# Designing a minibinder for an actinomycete zinc-binding dehydrogenase

The target is a zinc-binding dehydrogenase from Actinomycetes.

Target sequence: MSVPTTMLSPVPDNVADVQAATLPTAGVTALRSLELGGLVLAKRVLISGATGGVGRIAVQLARAAGAHVTALVRNATVSAPLLHELGAREVIERLEGDFDLVIDCVGGAVFGQAAEHLAQRGILVNIATQSPDQTVSFRAGRFDRSPGAKIYTLNQWDESAAQGGAANDLARLCALVADGRLDGKAEYEGSWREPEIAVEALLKRTIGGKAVLHVG

Starting binder: MIEELKDLLSSASYFEIDTDDKTEIVVGFNNSDDEVLADLVIIYRSKRIVVDGSITVDDFFEAI

The predicted pose of the binder on its target:
């Protein structure tokens, strides 16, 4: 098997394999999305789908960058303990207020609502689409009230290619885990002998993060 | 050892891995748009690497 060196990072000795396994795709997506907001120190950052694989990493990265983090979830009573631990200042079920950066991990109606809640020169980073045929609507006058606001469609593979690969992002994420500033929060760890349990749970969305399996 | 691995990776365009019984793999599964993708941590001859390059579960099983 041949792997491009631009798409890999060494794993530090003090980073567990389970933690490292949570960082590809979801972690790189979170990091690229956060950087599109520029300097977020003391700014308002909204993360939708905050209990998902991307969202739980994005909350921690935004907190580490000094943002005021609001997490948008389906059930705040269930999700708030985890999200406050990860660094969310607020956990909400209904979108309110205005934001300098939105990382939208849900799409659909949440995408449309987020477009109406951007601060001036704010950016909505769209990561997820619920269906390729779904229409998203928002009131143009609500978006227009925020001069210089942007909507950015993020494809993690395209972003990594444009910056010469993901190696540096993986190294930065590993360093944050090594320093105790990032926890991938794997929700399932098991064996290759029973892979169907993890795959089925992810497809049915009965677990919110990543499942990690050991092949040996 | 991590510095030796960094030096090796900086001088090469590809990292070659034999998927034999001496290779240990930890797989993170990720749900993306109704697909499950495999993200790899590979332990090859005491070298531990994490790879950003998700493959389908089926393609991963065919590779090992």
């Amino acid at each position: 098997m041949s792997v491009p060196t631009t798409m890999l990072s060494p794993v530090p000795d003090n980073v567990a394999d389970v933690q490292a396994a949570t960082l590809p795709t979801a972690g790189v997506t979170a990091l690229r999305s956060l950087e599109l907001g520029g300097l977020v120190l003391a700014k308002r950052v909204l993360i939708s789908g905050a209990t998902g694989g991307v969202g739980r990493i994005a909350v921690q990265l935004a907190r580490a960058a000094g943002a005021h983090v609001t997490a948008l979830v389906r059930n705040a009573t269930v999700s708030a303990p985890l999200l406050h631990e990860l660094g969310a200042r607020e956990v909400i079920e209904r979108l309110e207020g205005d934001f300098d950066l939105v990382i939208d991990c849900v799409g659909g109606a949440v995408f449309g609502q987020a477009a109406e809640h951007l601060a001036q020169r704010g950016i909505l980073v769209n990561i997820a689409t619920q269906s390729p045929d779904q229409t998203v609507s928002f009131r143009a006058g609500r978006f227009d009230r925020s001069p210089g606001a942007k909507i950015y469609t993020l494809n993690q593979w395209d972003e990594s290619a444009a910056q010469g690969g993901a190696a540096n992002d993986l190294a930065r994420l590993c360093a944050l885990v090594a320093d105790g500033r990032l926890d991938g929060k794997a929700e399932y760890e098991g064996s290759w002998r029973e892979p169907e349990i993890a795959v089925e749970a992810l497809l049915k969305r009965t677990i919110g993060g990543k499942a990690v399996l050991h092949v040996g | 050892m991590i510095e030796e691995l960094k030096d090796l990776l900086s001088s090469a365009s590809y990292f070659e891995i034999d998927t034999d019984d001496k290779t240990e793999i930890v797989v993170g599964f990720n749900n993306s748009d109704d697909e499950v993708l495999a993200d790899l941590v590979i332990i090859y001859r005491s070298k531990r690497i994490v790879v950003d390059g998700s493959i389908t579960v089926d393609d991963f099983f065919e590779a090992i």

Every structure and every effect on binding described here comes from a computer prediction, not from a measurement.

## Round 1: Position 57

The first swap is V to Y at position 57, in the binder's second helix. The starting design cannot be placed reliably on the target, so V57 has no known partners.

The thing to know about this swap is that it strengthens the predicted interaction, and the variant becomes the parent sequence. Y57 rests against the target's W192, P195 and V199. A broad aromatic ring can cover more of this hydrophobic patch than valine, which may help the binder settle.

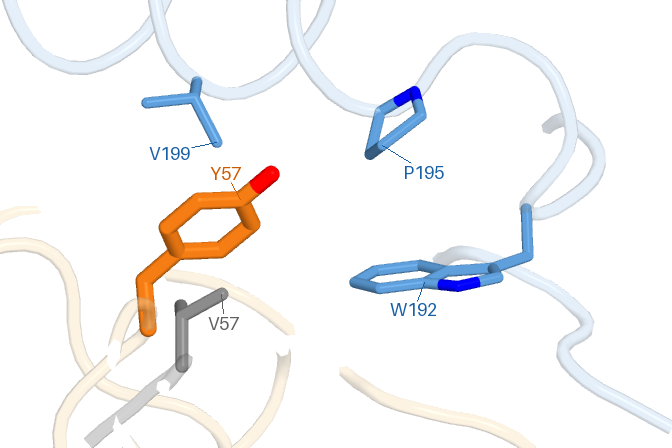
V to Y at position 57 beside the target's W192, P195 and V199, with the old side chain in gray, the new one in orange and target residues in blue. Here and below, any dashes link polar atoms that lie close in one sampled model; only those that persist from model to model count as bonds in the text.

## Round 2: Positions 29, 34 and 39

Three swaps come together: F to K at position 29, D to H at position 34 and D to N at position 39. In the binder's second strand, F29 touches the target's W192 and L213 and pairs its backbone with A211. The loop residue D34 forms a salt bridge with the target's R205. In the third strand, D39 meets the target's P24, hydrogen-bonds to T25 and forms a salt bridge with K210.

Upon these swaps, the complex is predicted to form far less readily, and the parent sequence stays. The variant has no dependable placement on the target. Putting a charge at a hydrophobic site and removing the acidic partners of R205 and K210 could all hurt, but their effects cannot be separated.

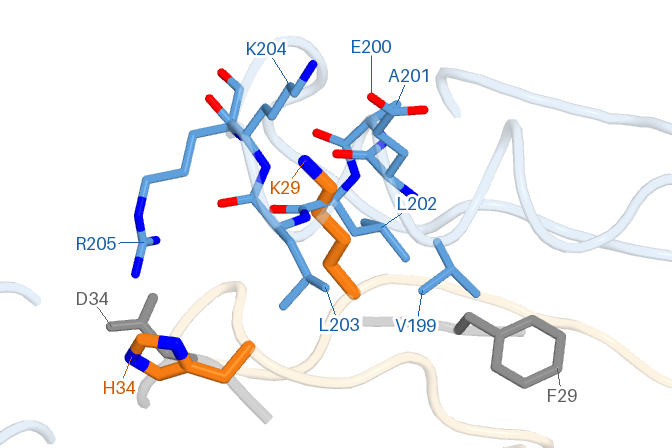
F to K at position 29 and D to H at position 34, with the variant overlaid on the parent's pose near target residues V199 through R205.

## Round 3: Position 52

Next is D to W at position 52, in a binder loop. D52 pairs its backbone with the target's M7, touches M7, A166 and L170, and hydrogen-bonds to Q156 and the backbone of T25.

Assuming the binder acquires this swap, the complex is expected to be more stable, so W52 joins the parent sequence. It keeps the backbone pairing and nonpolar contacts, and now lies against the target's P24, V28, Q156, W157 and S160. Filling this largely hydrophobic pocket probably outweighs aspartate's lost hydrogen bonds. Elsewhere, the binder's D39 picks up the bond to the target's T25 backbone, while its I25 loses touch with the target's V215 and G216.

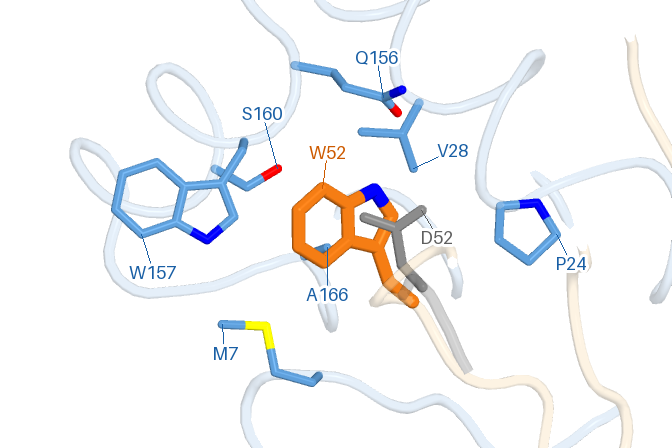
D to W at position 52 among the target's M7, P24, V28, Q156, W157, S160 and A166.

## Round 4: Position 30

This round tries N to E at position 30, in the binder's second strand, where asparagine hydrogen-bonds to the target's K210.

The swap strengthens the modelled interaction and is carried forward. E30 forms a salt bridge with K210 and lies against both that lysine and the target's T25. Giving a positive side chain a negative partner is the likely benefit. The binder's I25 and V27 also gain contact with the target's V215 and L213, respectively, and D34 bridges to the target's R205.

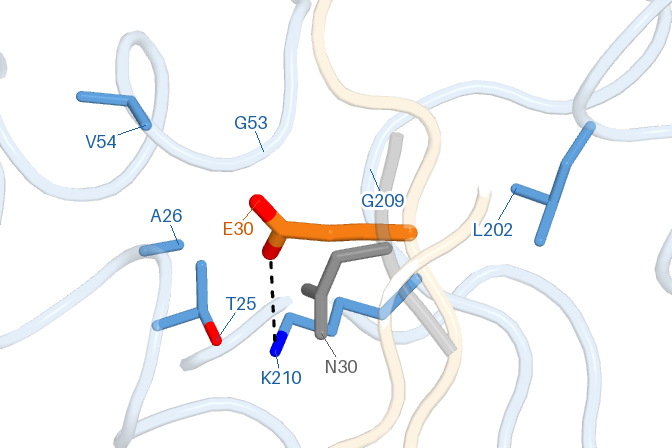
N to E at position 30, with the target's T25, K210 and their neighbors.

## Round 5: Positions 2, 27 and 33

The swaps are I to E at position 2, V to I at position 27 and D to S at position 33. I2, in the binder's first helix, has no lasting partner on the target. V27, in the second strand, pairs its backbone with the target's L213 and touches L213 and V215. The loop residue D33 meets the target's A128 and hydrogen-bonds to the T129 backbone.

With these swaps, the predicted complex forms less readily, and the parent sequence is unchanged. E2 reaches the target's P12 and bonds to the D13 backbone, though this brings like charges close. I27 keeps its backbone pairing but loses side-chain contact with L213, and S33 only grazes the target's T129 and R205. The binder's F60 also loses the target's V215. This round alone cannot say which swap is responsible.

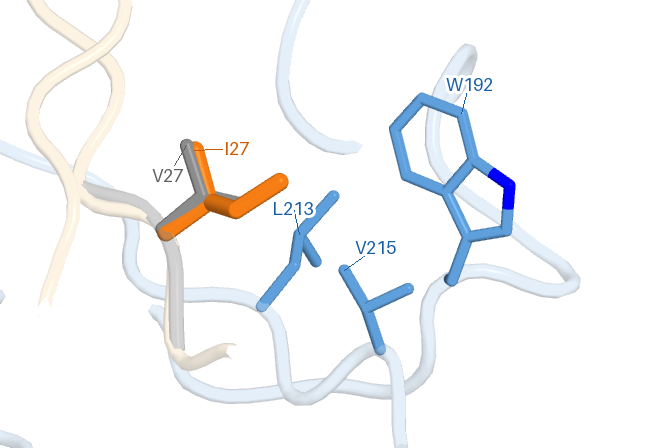
V to I at position 27 beside the target's W192, L213 and V215.

## Round 6: Positions 2, 29 and 60

Here I to E at position 2 is combined with F to L at position 29 and F to L at position 60. The parent's I2 makes no consistent target contact. F29 touches the target's W192 and L213 and pairs with A211, while F60, in the second helix, touches W192 and V215.

If the binder takes on all three, the complex is expected to be more stable, and they enter the parent sequence together. E2 again meets the target's P12 and D13. L29 keeps A211 and L213 but gives up W192, and L60 keeps only W192. The binder's K6, I43 and S54 gain contact with the target's P10, D17 and W157, respectively, while V27 loses side-chain contact with L213 and V215. Smaller hydrophobic residues may let the binder seat differently, but no single swap can claim the credit.

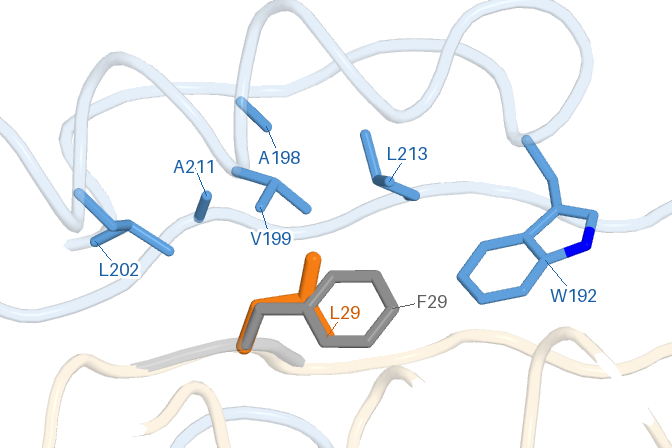
F to L at position 29, with the target's W192, A198, V199, L202, A211 and L213.

## Round 7: Position 60

Now comes L to R at position 60, where the binder's leucine leans on the target's W192.

What matters about this swap is that it weakens the predicted interaction, so L60 stays. R60 finds no lasting partner, and the binder's neighboring F61 loses the target's P195. Both phenylalanine and leucine reach W192 from here, suggesting that the site suits a hydrophobic side chain better than a charged one.

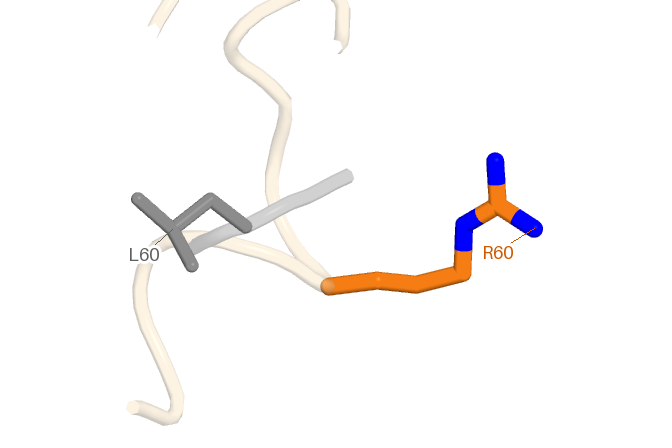
L to R at position 60, with the earlier binder overlaid on the new pose and no target residue near enough to draw.

## Round 8: Position 33

This time D to S at position 33 is tried alone. The parent's D33 touches the target's A128.

Upon this swap, the complex is predicted to form about as readily, and the parent sequence keeps D33. Serine trades the A128 contact for a hydrogen bond to the target's T129 backbone, apparently an even exchange. Since this swap is tolerated and E2 appears in an improved design, isoleucine at position 27 becomes the main suspect in round 5, although the parent has changed since then.

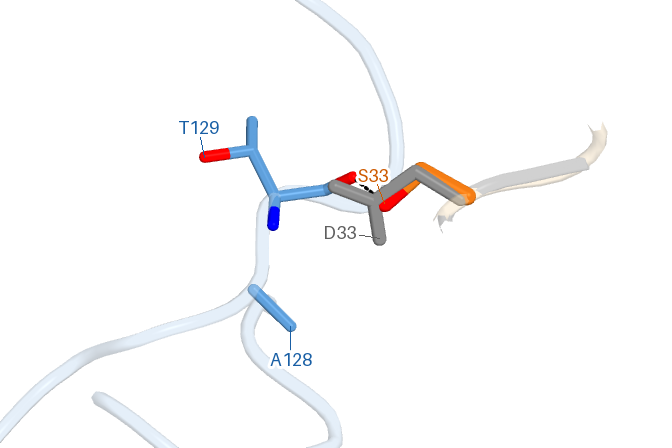
D to S at position 33 near the target's A128 and T129.

## Round 9: Position 27

The swap is V to Y at position 27. In the current parent, V27 touches the target's W192 and pairs its backbone with L213.

Assuming the binder acquires this tyrosine, the modelled complex will be far less stable, so V27 remains. Y27 keeps both contacts and adds the target's V215, which alone would not explain the drop. However, the binder's V26, S54 and F61 lose contact with the target's D17, W157 and P195, respectively, even as a few new contacts appear. Extra bulk may push the binder out of position, which would also fit the suspicion about isoleucine.

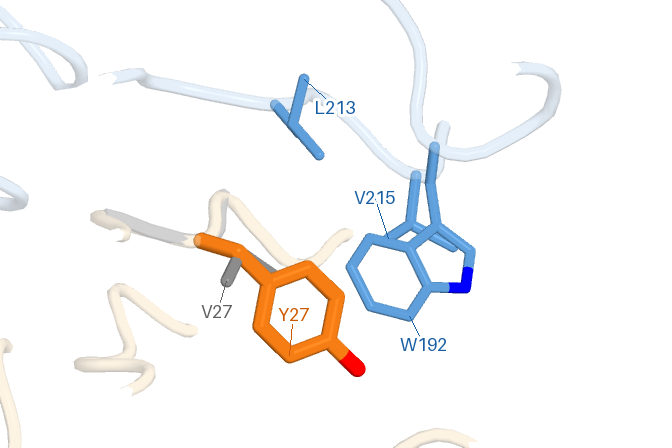
V to Y at position 27 beside the target's W192, L213 and V215.

## Round 10: Position 32

Next is S to F at position 32, at the end of the binder's second strand, where serine has no regular contact with the target.

This swap leaves the predicted interaction essentially alone and is not kept. F32 only brushes the target's I127, probably burying too little of its ring to matter.

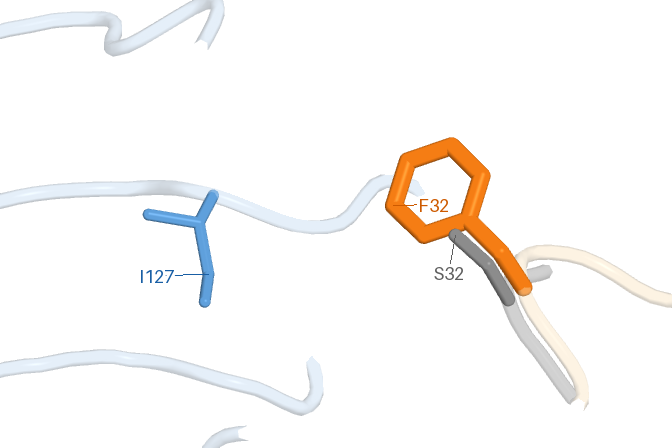
S to F at position 32 near the target's I127.

## Round 11: Position 34

This round tries D to N at position 34, the binder loop residue that forms a salt bridge with the target's R205.

After the swap, the computed complex forms about as readily, and the parent sequence stands. N34 hydrogen-bonds to the same arginine, so a neutral polar partner seems sufficient. Losing this charge is therefore unlikely to explain round 2 by itself.

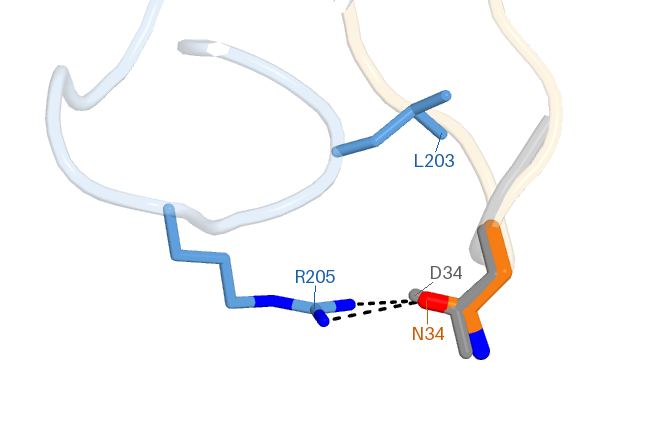
D to N at position 34, with the target's L203 and R205.

## Round 12: Position 48

The swap is R to A at position 48, in the binder's fourth strand. R48 touches the target's V11 and pairs with its backbone, hydrogen-bonds to the backbones of P12 and V15, and forms a salt bridge with D17.

With alanine here, the complex is expected to be less stable, so R48 stays. A48 retains only the V11 contacts, and the binder's E2 and K6 lose their hold on the target's P10 to D13 stretch. Arginine's long reach and charged, hydrogen-bonding tip probably secure this region in a way that a methyl group cannot.

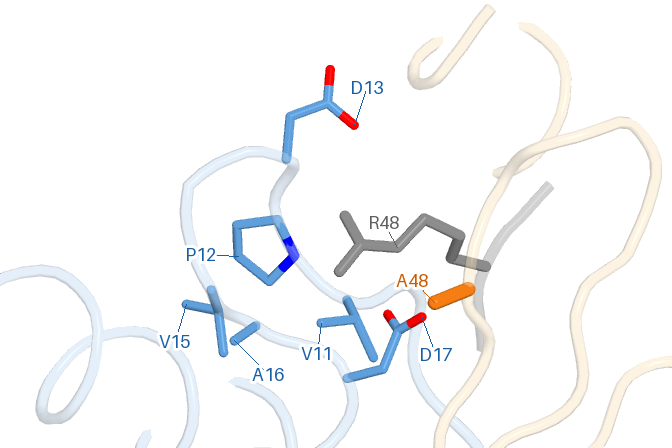
R to A at position 48 beside the target's V11, P12, D13, V15, A16 and D17.

## Round 13: Position 37

Here the swap is L to F at position 37, in the binder's third strand. Leucine makes only glancing contact with the target's T25.

The modelled interaction is about the same, and the parent sequence keeps L37. F37 finds no lasting partner, suggesting that this side chain contributes little to the interface.

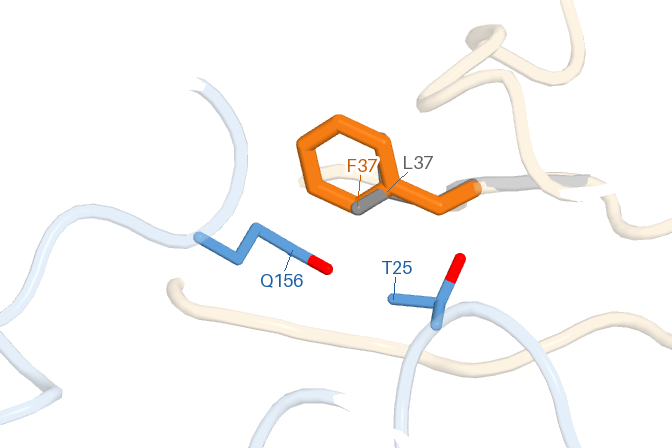
L to F at position 37 near the target's T25 and Q156.

## Round 14: Position 30

This round tries E to D at position 30. The binder's E30 touches the target's T25 and K210 and forms a salt bridge with the lysine.

Upon this swap, the complex is predicted to form just as readily, and E30 is retained. The shorter D30 loses T25 but keeps its contact and salt bridge with K210. Taken with the earlier gain over asparagine, this suggests that charge matters more than length here.

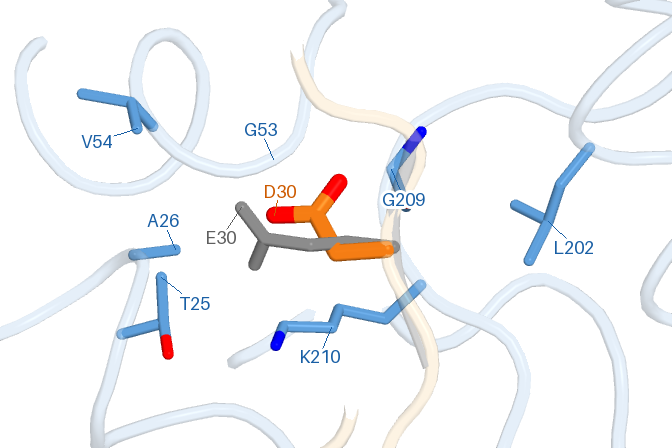
E to D at position 30, with the target's T25, K210 and their neighbors.

## Round 15: Position 14

The swap is Y to S at position 14, in the binder's first strand, where tyrosine lies against the target's S2 and P4.

Should the binder acquire serine here, the complex is expected to be about as stable as before, and the parent sequence stays. S14 hydrogen-bonds to the target's S2, which may offset the loss of the ring's contacts.

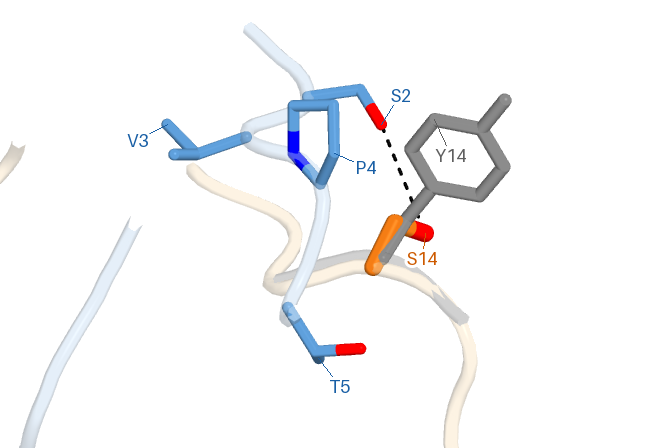
Y to S at position 14 beside the target's S2, V3, P4 and T5.

## What this target wants from a binder

The best design is the one from round 6, with E2, L29, E30, W52, Y57 and L60 replacing the starting residues. It is predicted to bind far better than the start, with a confidently modelled interface.

Final binder: MEEELKDLLSSASYFEIDTDDKTEIVVGLENSDDEVLADLVIIYRSKRIVVWGSITYDDLFEAI

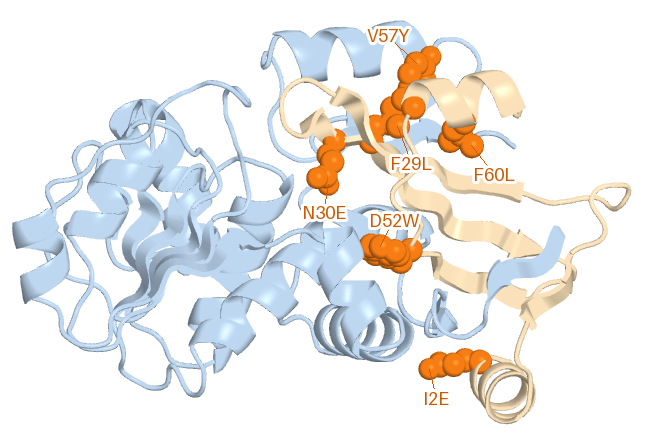
The whole final complex, with the target in pale blue, the binder in pale orange and side chains that differ from the start as orange spheres.

The predictions favor a binder that pairs its backbone with both ends of the target chain. Binder residues 13, 15, 17, 48, 50 and 52 pair along the target's M1 to V11, while residues 25, 27 and 29 pair with V215, L213 and A211.

On that framework, they favor large aromatics at two binder positions: tryptophan at 52 for the pocket around the target's M7, P24, V28 and W157, and tyrosine at 57 for the patch of W192, P195 and V199. Nearby, they favor a compact valine at binder position 27 and hydrophobic residues at 29 and 60, where leucines were adopted only as part of a group.

Among polar contacts, the predictions favor either acid at binder position 30, facing the target's K210, and arginine at 48, facing D17. The binder's D39 also bridges to K210 but was never changed alone. Binder positions 14, 32, 33, 34 and 37 tolerate the single swaps tried, without gain.

The changes to avoid, by these predictions, are extra bulk at position 27, arginine at 60, trimming R48 to alanine, and the combination of K29, H34 and N39.